Interviewer: The target is a DUF2185 domain-containing protein from Delftia: MNNHSNLKSLQKEKCILAGSPESYPDESLQIGIALQTRGKQPITGMRANPENGTAGWYIWAGDYSEDPDFFQPIHISHVPDVWPALMPYLALAPGYRFIIDDEGYEDIWHEPVITKK

The starting binder is a nanobody, numbered sequentially: QVQLQESGGGLVQAGGSLRLSCAVSGIDFSTRVIYWYRQAPGKQRELVAIIMNSGGTYYADSAKGRFTISRDNTKNTVYLQMDNLKPEDTAVYYCNALQNLSNYWGQGTQVTVSS

The predicted pose of the binder on its target:
Amino acid sequence: MNNHSNLKSLQKEKCILAGSPESYPDESLQIGIALQTRGKQPITGMRANPENGTAGWYIWAGDYSEDPDFFQPIHISHVPDVWPALMPYLALAPGYRFIIDDEGYEDIWHEPVITKK
Amino acid sequence: QVQLQESGGGLVQAGGSLRLSCAVSGIDFSTRVIYWYRQAPGKQRELVAIIMNSGGTYYADSAKGRFTISRDNTKNTVYLQMDNLKPEDTAVYYCNALQNLSNYWGQGTQVTVSS
């Protein structure tokens, strides 16, 4: 009960601090998470434009990899169970990115939406 | 095409300093996050420092307090100032950028710290 109220307040707070529009994804949507990287530092997230059942997020820890299987599709409804640290940042609008760590580091910024190379 | 080119490596005695440069072309430098990594022989590549387009900086534990990352948007260049160098800092240092989830790497510059 209080978790949902507290979460939305935290998500709103991150958007305000970053100057981001609030863009709350439906929890049935999927995001790309490199689950095998959990426990590494720092955590990086990048939000592309949402497409076909996705909220546009790609999130990993430590080193990024171009392996085709690097990201696993995970429903947002499952994120609190598998990687709860991500939840405050998921309402940042497309084009926003974040880097956080387990010692309180946090940077949130916008990169212009760019077309596929 | 996106290109990153490192320079400034060399041989230095422990306690010394070096400044590495990473010249970036082929992308809009002012909007890019630039990473420094290093890789010692026989070890996995490890993150050293990040500079965000916001101006924020992040340092791995091994670099905190000794290394400083900075950028000069007029020269499209990122710097890594390395002070109080230790033999453990010996590695090839690489700069890296992501564009649309694609990695772009420089060729690396060798740093060798003698005891």
């Amino acid at each position: 009960m209080n978790n949902h109220s507290n979460l939305k307040s935290l998500q709103k707070e991150k958007c305000i601090l970053a100057g981001s529009p609030e863009s709350y994804p439906d929890e049935s949507l999927q995001i790309g998470i490199a689950l095998q990287t959990r426990g590494k530092q720092p955590i990086t997230g990048m939000r592309a434009n949402p497409e076909n059942g996705t909220a546009g997020w790609y999130i990993w820890a430590g080193d990024y990899s171009e392996d085709p299987d690097f990201f696993q599709p995970i429903h947002i409804s499952h994120v609190p169970d598998v990687w709860p640290a991500l939840m405050p940042y998921l309402a940042l609008a497309p084009g926003y990115r974040f880097i956080i760590d387990d010692e309180g580091y946090e940077d949130i910024w916008h990169e212009p939406v760019i077309t596929k190379k | 095409q996106v290109q990153l080119q490192e320079s400034g490596g060399g041989l230095v005695q422990a306690g010394g300093s070096l400044r590495l440069s990473c010249a970036v072309s082929g992308i809009d430098f002012s909007t890019r996050v630039i990473y420094w990594y290093r890789q010692a022989p026989g070890k996995q590549r490890e993150l050293v420092a990040i500079i965000m387009n916001s101006g924020g900086t992040y340092y791995a534990d091994s670099a905190k307090g000794r290394f400083t990352i900075s950028r000069d948007n007029t020269k499209n260049t990122v710097y890594l100032q390395m002070d109080n160098l230790k033999p453990e800092d010996t590695a090839v240092y690489y700069c890296n950028a992501l564009q649309n989830l694609s990695n772009y790497w420089g060729q690396g510059t060798q740093v060798t710290v003698s005891s």

Where does it sit?

Designer: Across target strands bearing W60, I99, Y105, D107 and W109, and loops bearing P42, Y64 and E111. All structures and effects here are computed, with no binding measured.

Interviewer: The first step makes I50A and Y58N in the binder's CDR2. I50 rests on target I99, and Y58 on target P42, D101 and Y105.

Designer: The variant comes out behind in the prediction, with no reliable pose. Both replacements remove packing surface, a plausible cost.

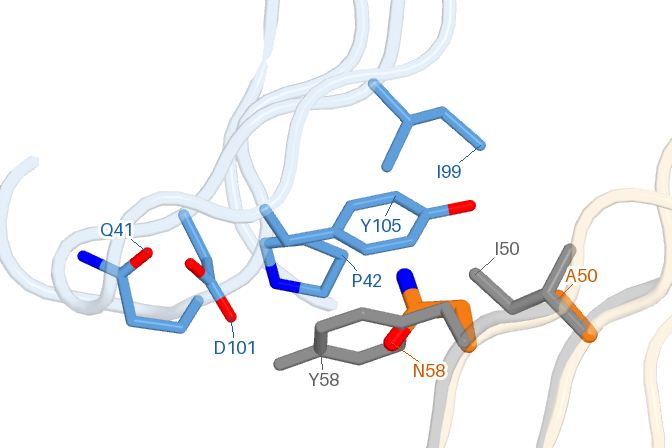
Y58N and I50A on the earlier pose near target P42, I99 and Y105, with old side chains gray, new ones orange and target residues blue. Throughout, dashed lines are the polar contacts of just the one model drawn; the text counts only contacts that most of the models share.

Interviewer: What about N100D in CDR3, where the asparagine touches target I114?

Designer: Predicted affinity is much higher, so this becomes the parent sequence. Aspartate keeps that contact and hydrogen-bonds to the I114 backbone, probably securing the loop.

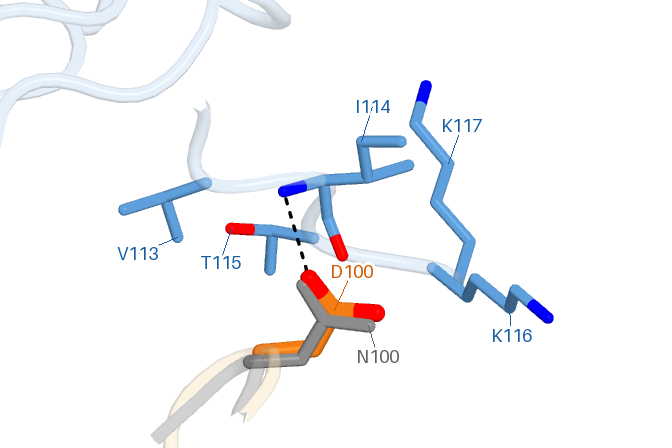
N100D beside target I114 and K116.

Interviewer: Next come Y58F and N103R. Y58 has its original contacts, while N103 in CDR3 touches target Y64 and bonds through its backbone to target E66.

Designer: They score far below the parent sequence and give no dependable pose. The missing hydroxyl, the long arginine or both could be responsible.

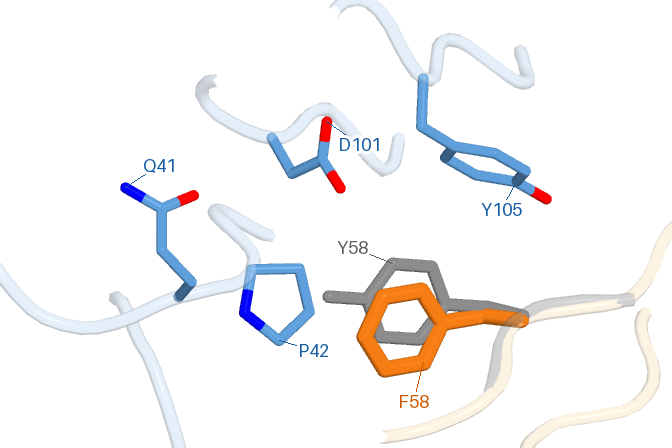
Y58F on the earlier pose near target P42, D101 and Y105.

Interviewer: And N103S with T31L, where CDR1's threonine only grazes target E111?

Designer: The pair is predicted to improve binding and is kept. L31 lies against E111, S103 retains the backbone bond to E66, and binder D100 gains a salt bridge to target R97. Other contacts are traded too, so credit cannot be divided.

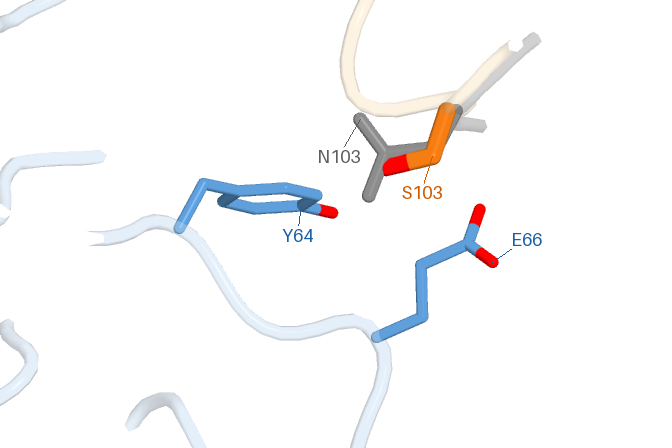
N103S beside target Y64 and E66.

Interviewer: Now L31I, V33F and L98F. L31 meets target E111, neighboring V33 meets target I99, and CDR3's L98 meets target W60 and Y64.

Designer: Predicted affinity is far lower, and the pose is uncertain. The phenylalanines may crowd spaces suited to smaller side chains.

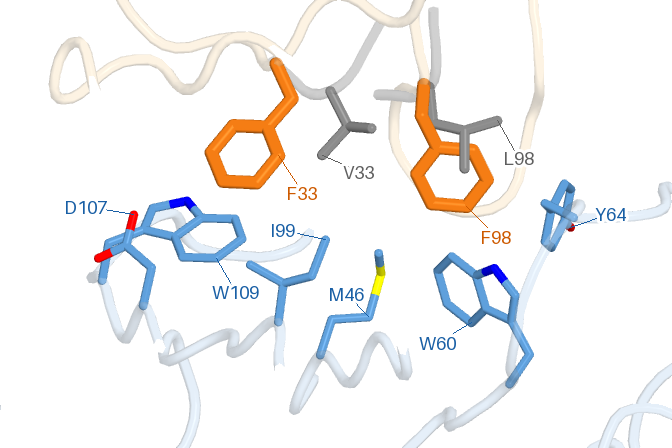
L98F and V33F near target W60, Y64 and I99.

Interviewer: How about D28I, M52N and S54T? D28 in CDR1 has no lasting contact. In CDR2, M52 touches target P42, I99 and Y105, and S54 bonds to target Y105 and D107.

Designer: They score about level, so the parent sequence stays. The pose shifts, with N52 bonding to target D107 and touching W109, which T54 only brushes. Gains may offset losses.

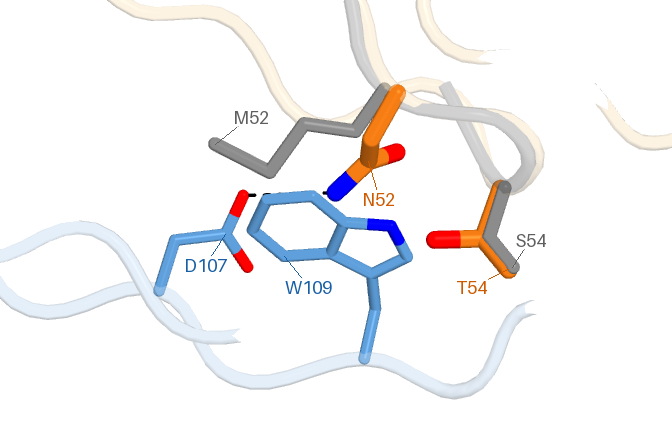
M52N and S54T near target D107 and W109, with the old binder laid onto the new pose.

Interviewer: Then R32A and N53S. CDR1's R32 pairs with target E111 but lies near positive target R97. CDR2's N53 bonds to target D107 and touches W109.

Designer: This comes out far ahead in the prediction and is carried forward. A32 makes no steady contact, S53 hydrogen-bonds to target W109 and E111, and binder Y58 bonds to target D101. Relieved repulsion and serine's fit could both contribute.

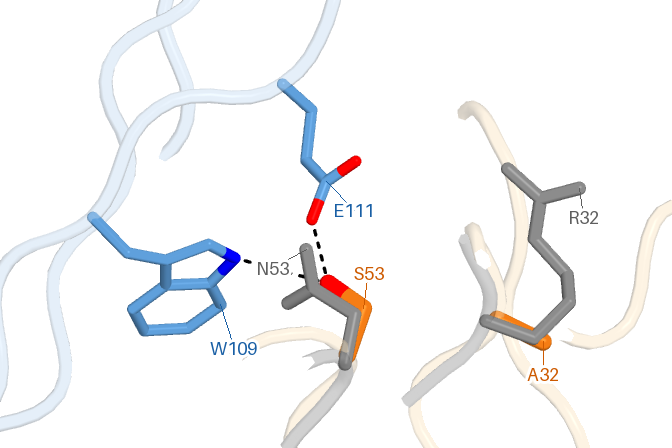
N53S and R32A near target W109 and E111, with the old binder laid onto the new pose.

Interviewer: What of S53K, Y58M and S103L? S53 and Y58 hold those new bonds, and S103 lies against target Y64 and E66.

Designer: They are predicted to impair binding severely, and the pose moves. K53 forms a salt bridge with target D107 and L103 preserves its contacts, but M58 reaches only target P42. The new ion pair apparently cannot offset the losses.

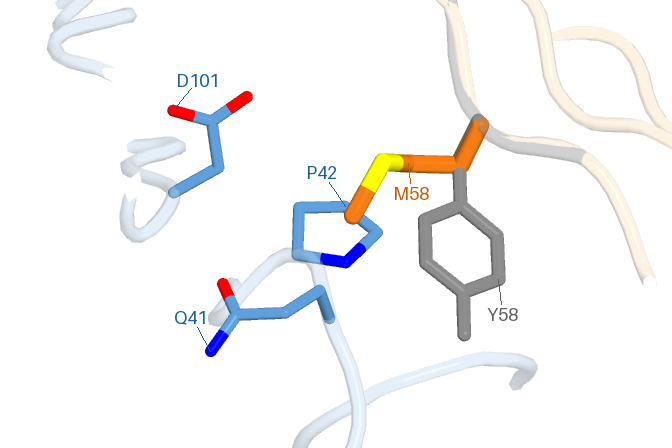
Y58M near target P42 and D101, with the old binder laid onto the new pose.

Interviewer: And S53W, Y58R and S103R, replacing those same residues and contacts?

Designer: These score far below the parent sequence, without a credible pose. Large side chains may not fit where the serines sit, though the tyrosine is also gone.

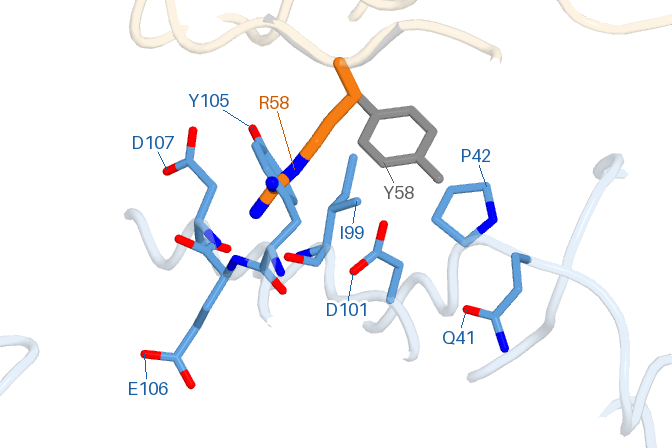
Y58R on the earlier pose near target P42, D101 and Y105.

Interviewer: What does Y58N do alone, where the tyrosine lies on target P42, D101 and Y105 and bonds to D101?

Designer: Predicted affinity drops sharply, and no pose is convincing. This isolates the position: asparagine can hydrogen-bond, but presumably lacks the ring's reach and broad surface.

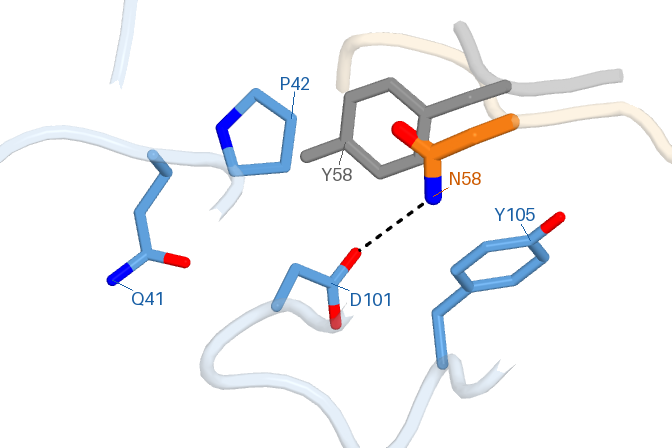
Y58N near target P42, D101 and Y105.

Interviewer: Next are G56S, T57I and Y58I in CDR2. G56 skims target Y105 and D107, T57's backbone bonds to Y105, and Y58 sits as before.

Designer: The variant falls far behind in the prediction, with no trustworthy pose. Losing the tyrosine may suffice, so the other replacements cannot be judged.

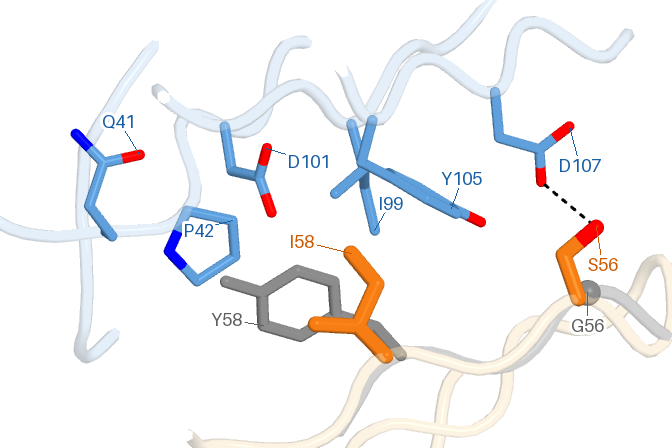
Y58I and G56S near target P42, Y105 and D107.

Interviewer: Now M52F and L101H. M52 touches target I99, Y105, D107 and W109. CDR3's L101 nestles against target Y58, W60 and Y64, with a backbone bond to Y64.

Designer: Predicted affinity is much lower, and the placement is unresolved. Polar histidine may suit that aromatic patch poorly, or phenylalanine may crowd the strands.

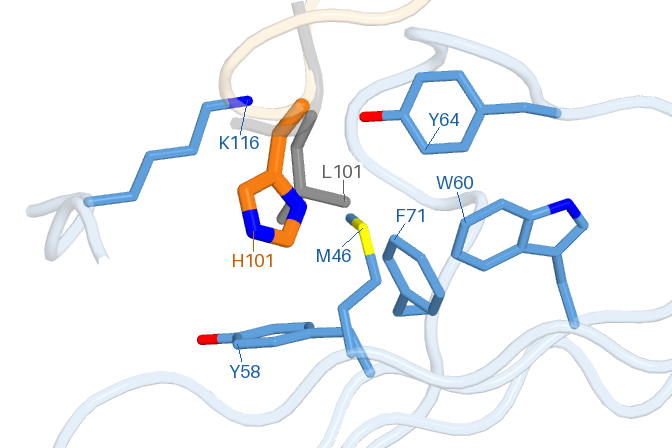
L101H near target Y58, W60 and Y64.

Interviewer: And M52N alone, at those same strand contacts?

Designer: Predicted binding is essentially unchanged, and it is not adopted. Asparagine touches target W109 and bonds to D107, perhaps compensating for lost packing.

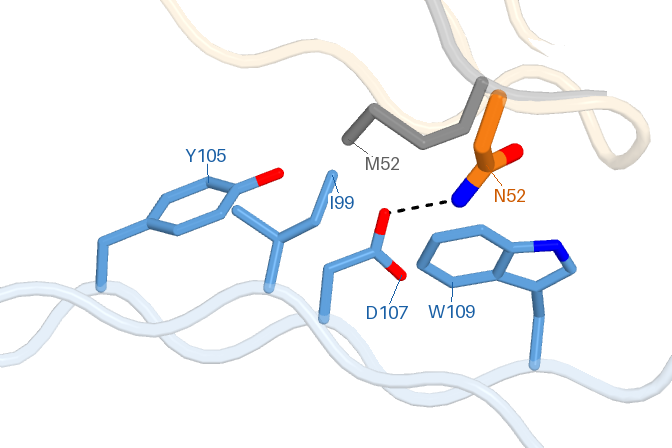
M52N near target I99, D107 and W109.

Interviewer: S53N and S103N restore starting residues. S53 bonds to target W109 and E111, and S103 to target E66 through its backbone.

Designer: Together they are predicted to impair binding greatly. The W109 bond survives, but those to E111 and E66 disappear. Compact serine seems to fit better at one or both positions.

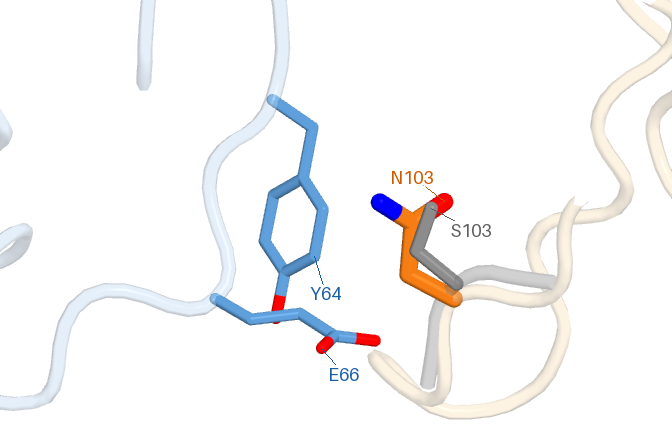
S103N beside target Y64 and E66.

Interviewer: What about L31F? The leucine now only skirts target R97, E111, P112 and I114.

Designer: It scores about even, leaving the parent sequence in place. The ring settles on target E111 and P112 while binder D100 loses its packing on I114, possibly an even exchange.

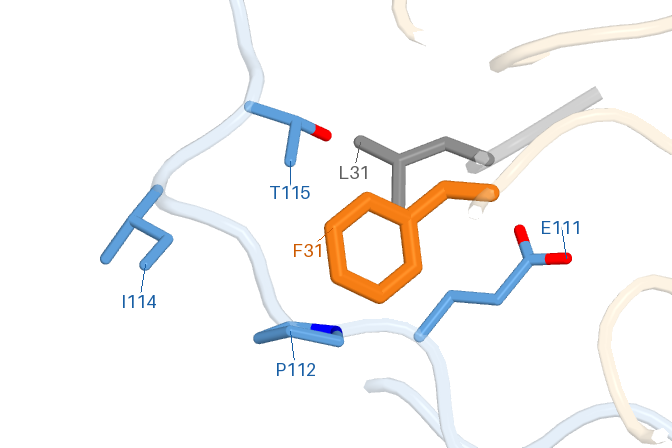
L31F near target E111, P112 and I114.

Interviewer: And T57S, where the backbone bonds to target Y105?

Designer: Predicted affinity hardly moves, and threonine stays. The bond persists, as expected when the main chain makes it.

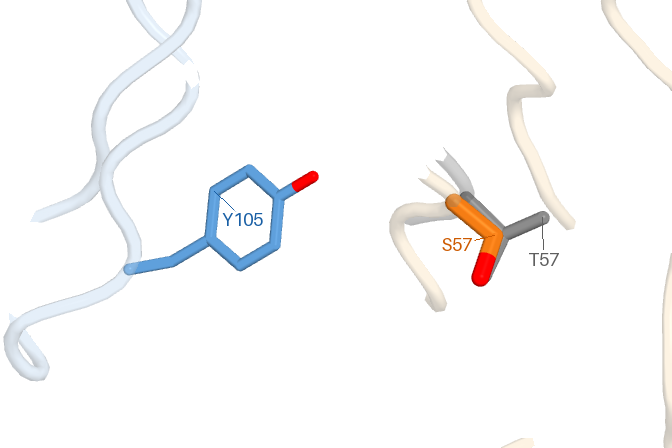
T57S beside target Y105.

Interviewer: Then M52D, T57A and Q99L. M52 and T57 have the contacts just described, and CDR3's Q99 has no steady partner.

Designer: The combination comes out ahead in the prediction and becomes the parent sequence. A57 keeps the backbone bond, L99 has no regular contact, and D52 touches target W109 but lies near negative D107. Binder Y58 loses its bond to target D101, and binder D100 its salt bridge to target R97. These contacts do not explain the gain.

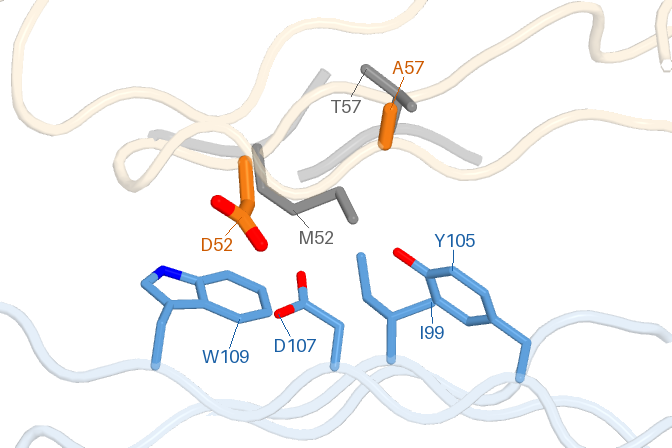
M52D and T57A near target Y105, D107 and W109.

Interviewer: What about A57G and L101P? A57's backbone bonds to target Y105. L101 touches target Y58, W60, Y64 and I114, with its backbone bond to Y64.

Designer: They score far below the parent sequence, with no settled pose. Proline cannot donate a backbone hydrogen bond and glycine may loosen CDR2, so either could contribute.

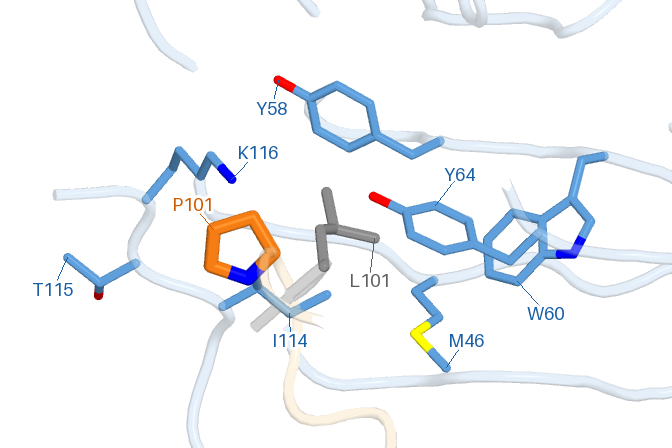
L101P on the earlier pose near target Y58, W60 and Y64.

Interviewer: Which design is best overall?

Designer: The one carrying T31L, R32A, M52D, N53S, T57A, Q99L, N100D and N103S. It has a confidently modelled interface and far higher predicted affinity than the start: QVQLQESGGGLVQAGGSLRLSCAVSGIDFSLAVIYWYRQAPGKQRELVAIIDSSGGAYYADSAKGRFTISRDNTKNTVYLQMDNLKPEDTAVYYCNALLDLSSYWGQGTQVTVSS

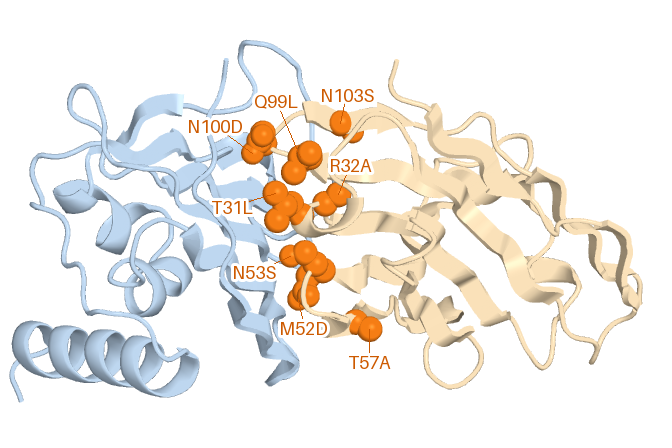
The final complex, with the target pale blue, the binder pale orange and side chains changed from the start as orange spheres.

Interviewer: So what does this target want from a binder?

Designer: The predictions favor tyrosine at binder position 58, against target P42, D101 and Y105, and aspartate at 100, near target I114. Both rest on single replacements. From combined replacements, they favor leucines at 98 and 101 against target W60 and Y64, serine at 53 bonding to target W109 and E111, serine at 103 beside target E66, and alanine over arginine at 32.

Binder positions 31 and 57 tolerate some variation, and 52 accepts small polar residues. The predictions argue against replacing binder Y58 and, less certainly, against bulk at 33, 53, 98 or 103 and histidine or proline at 101.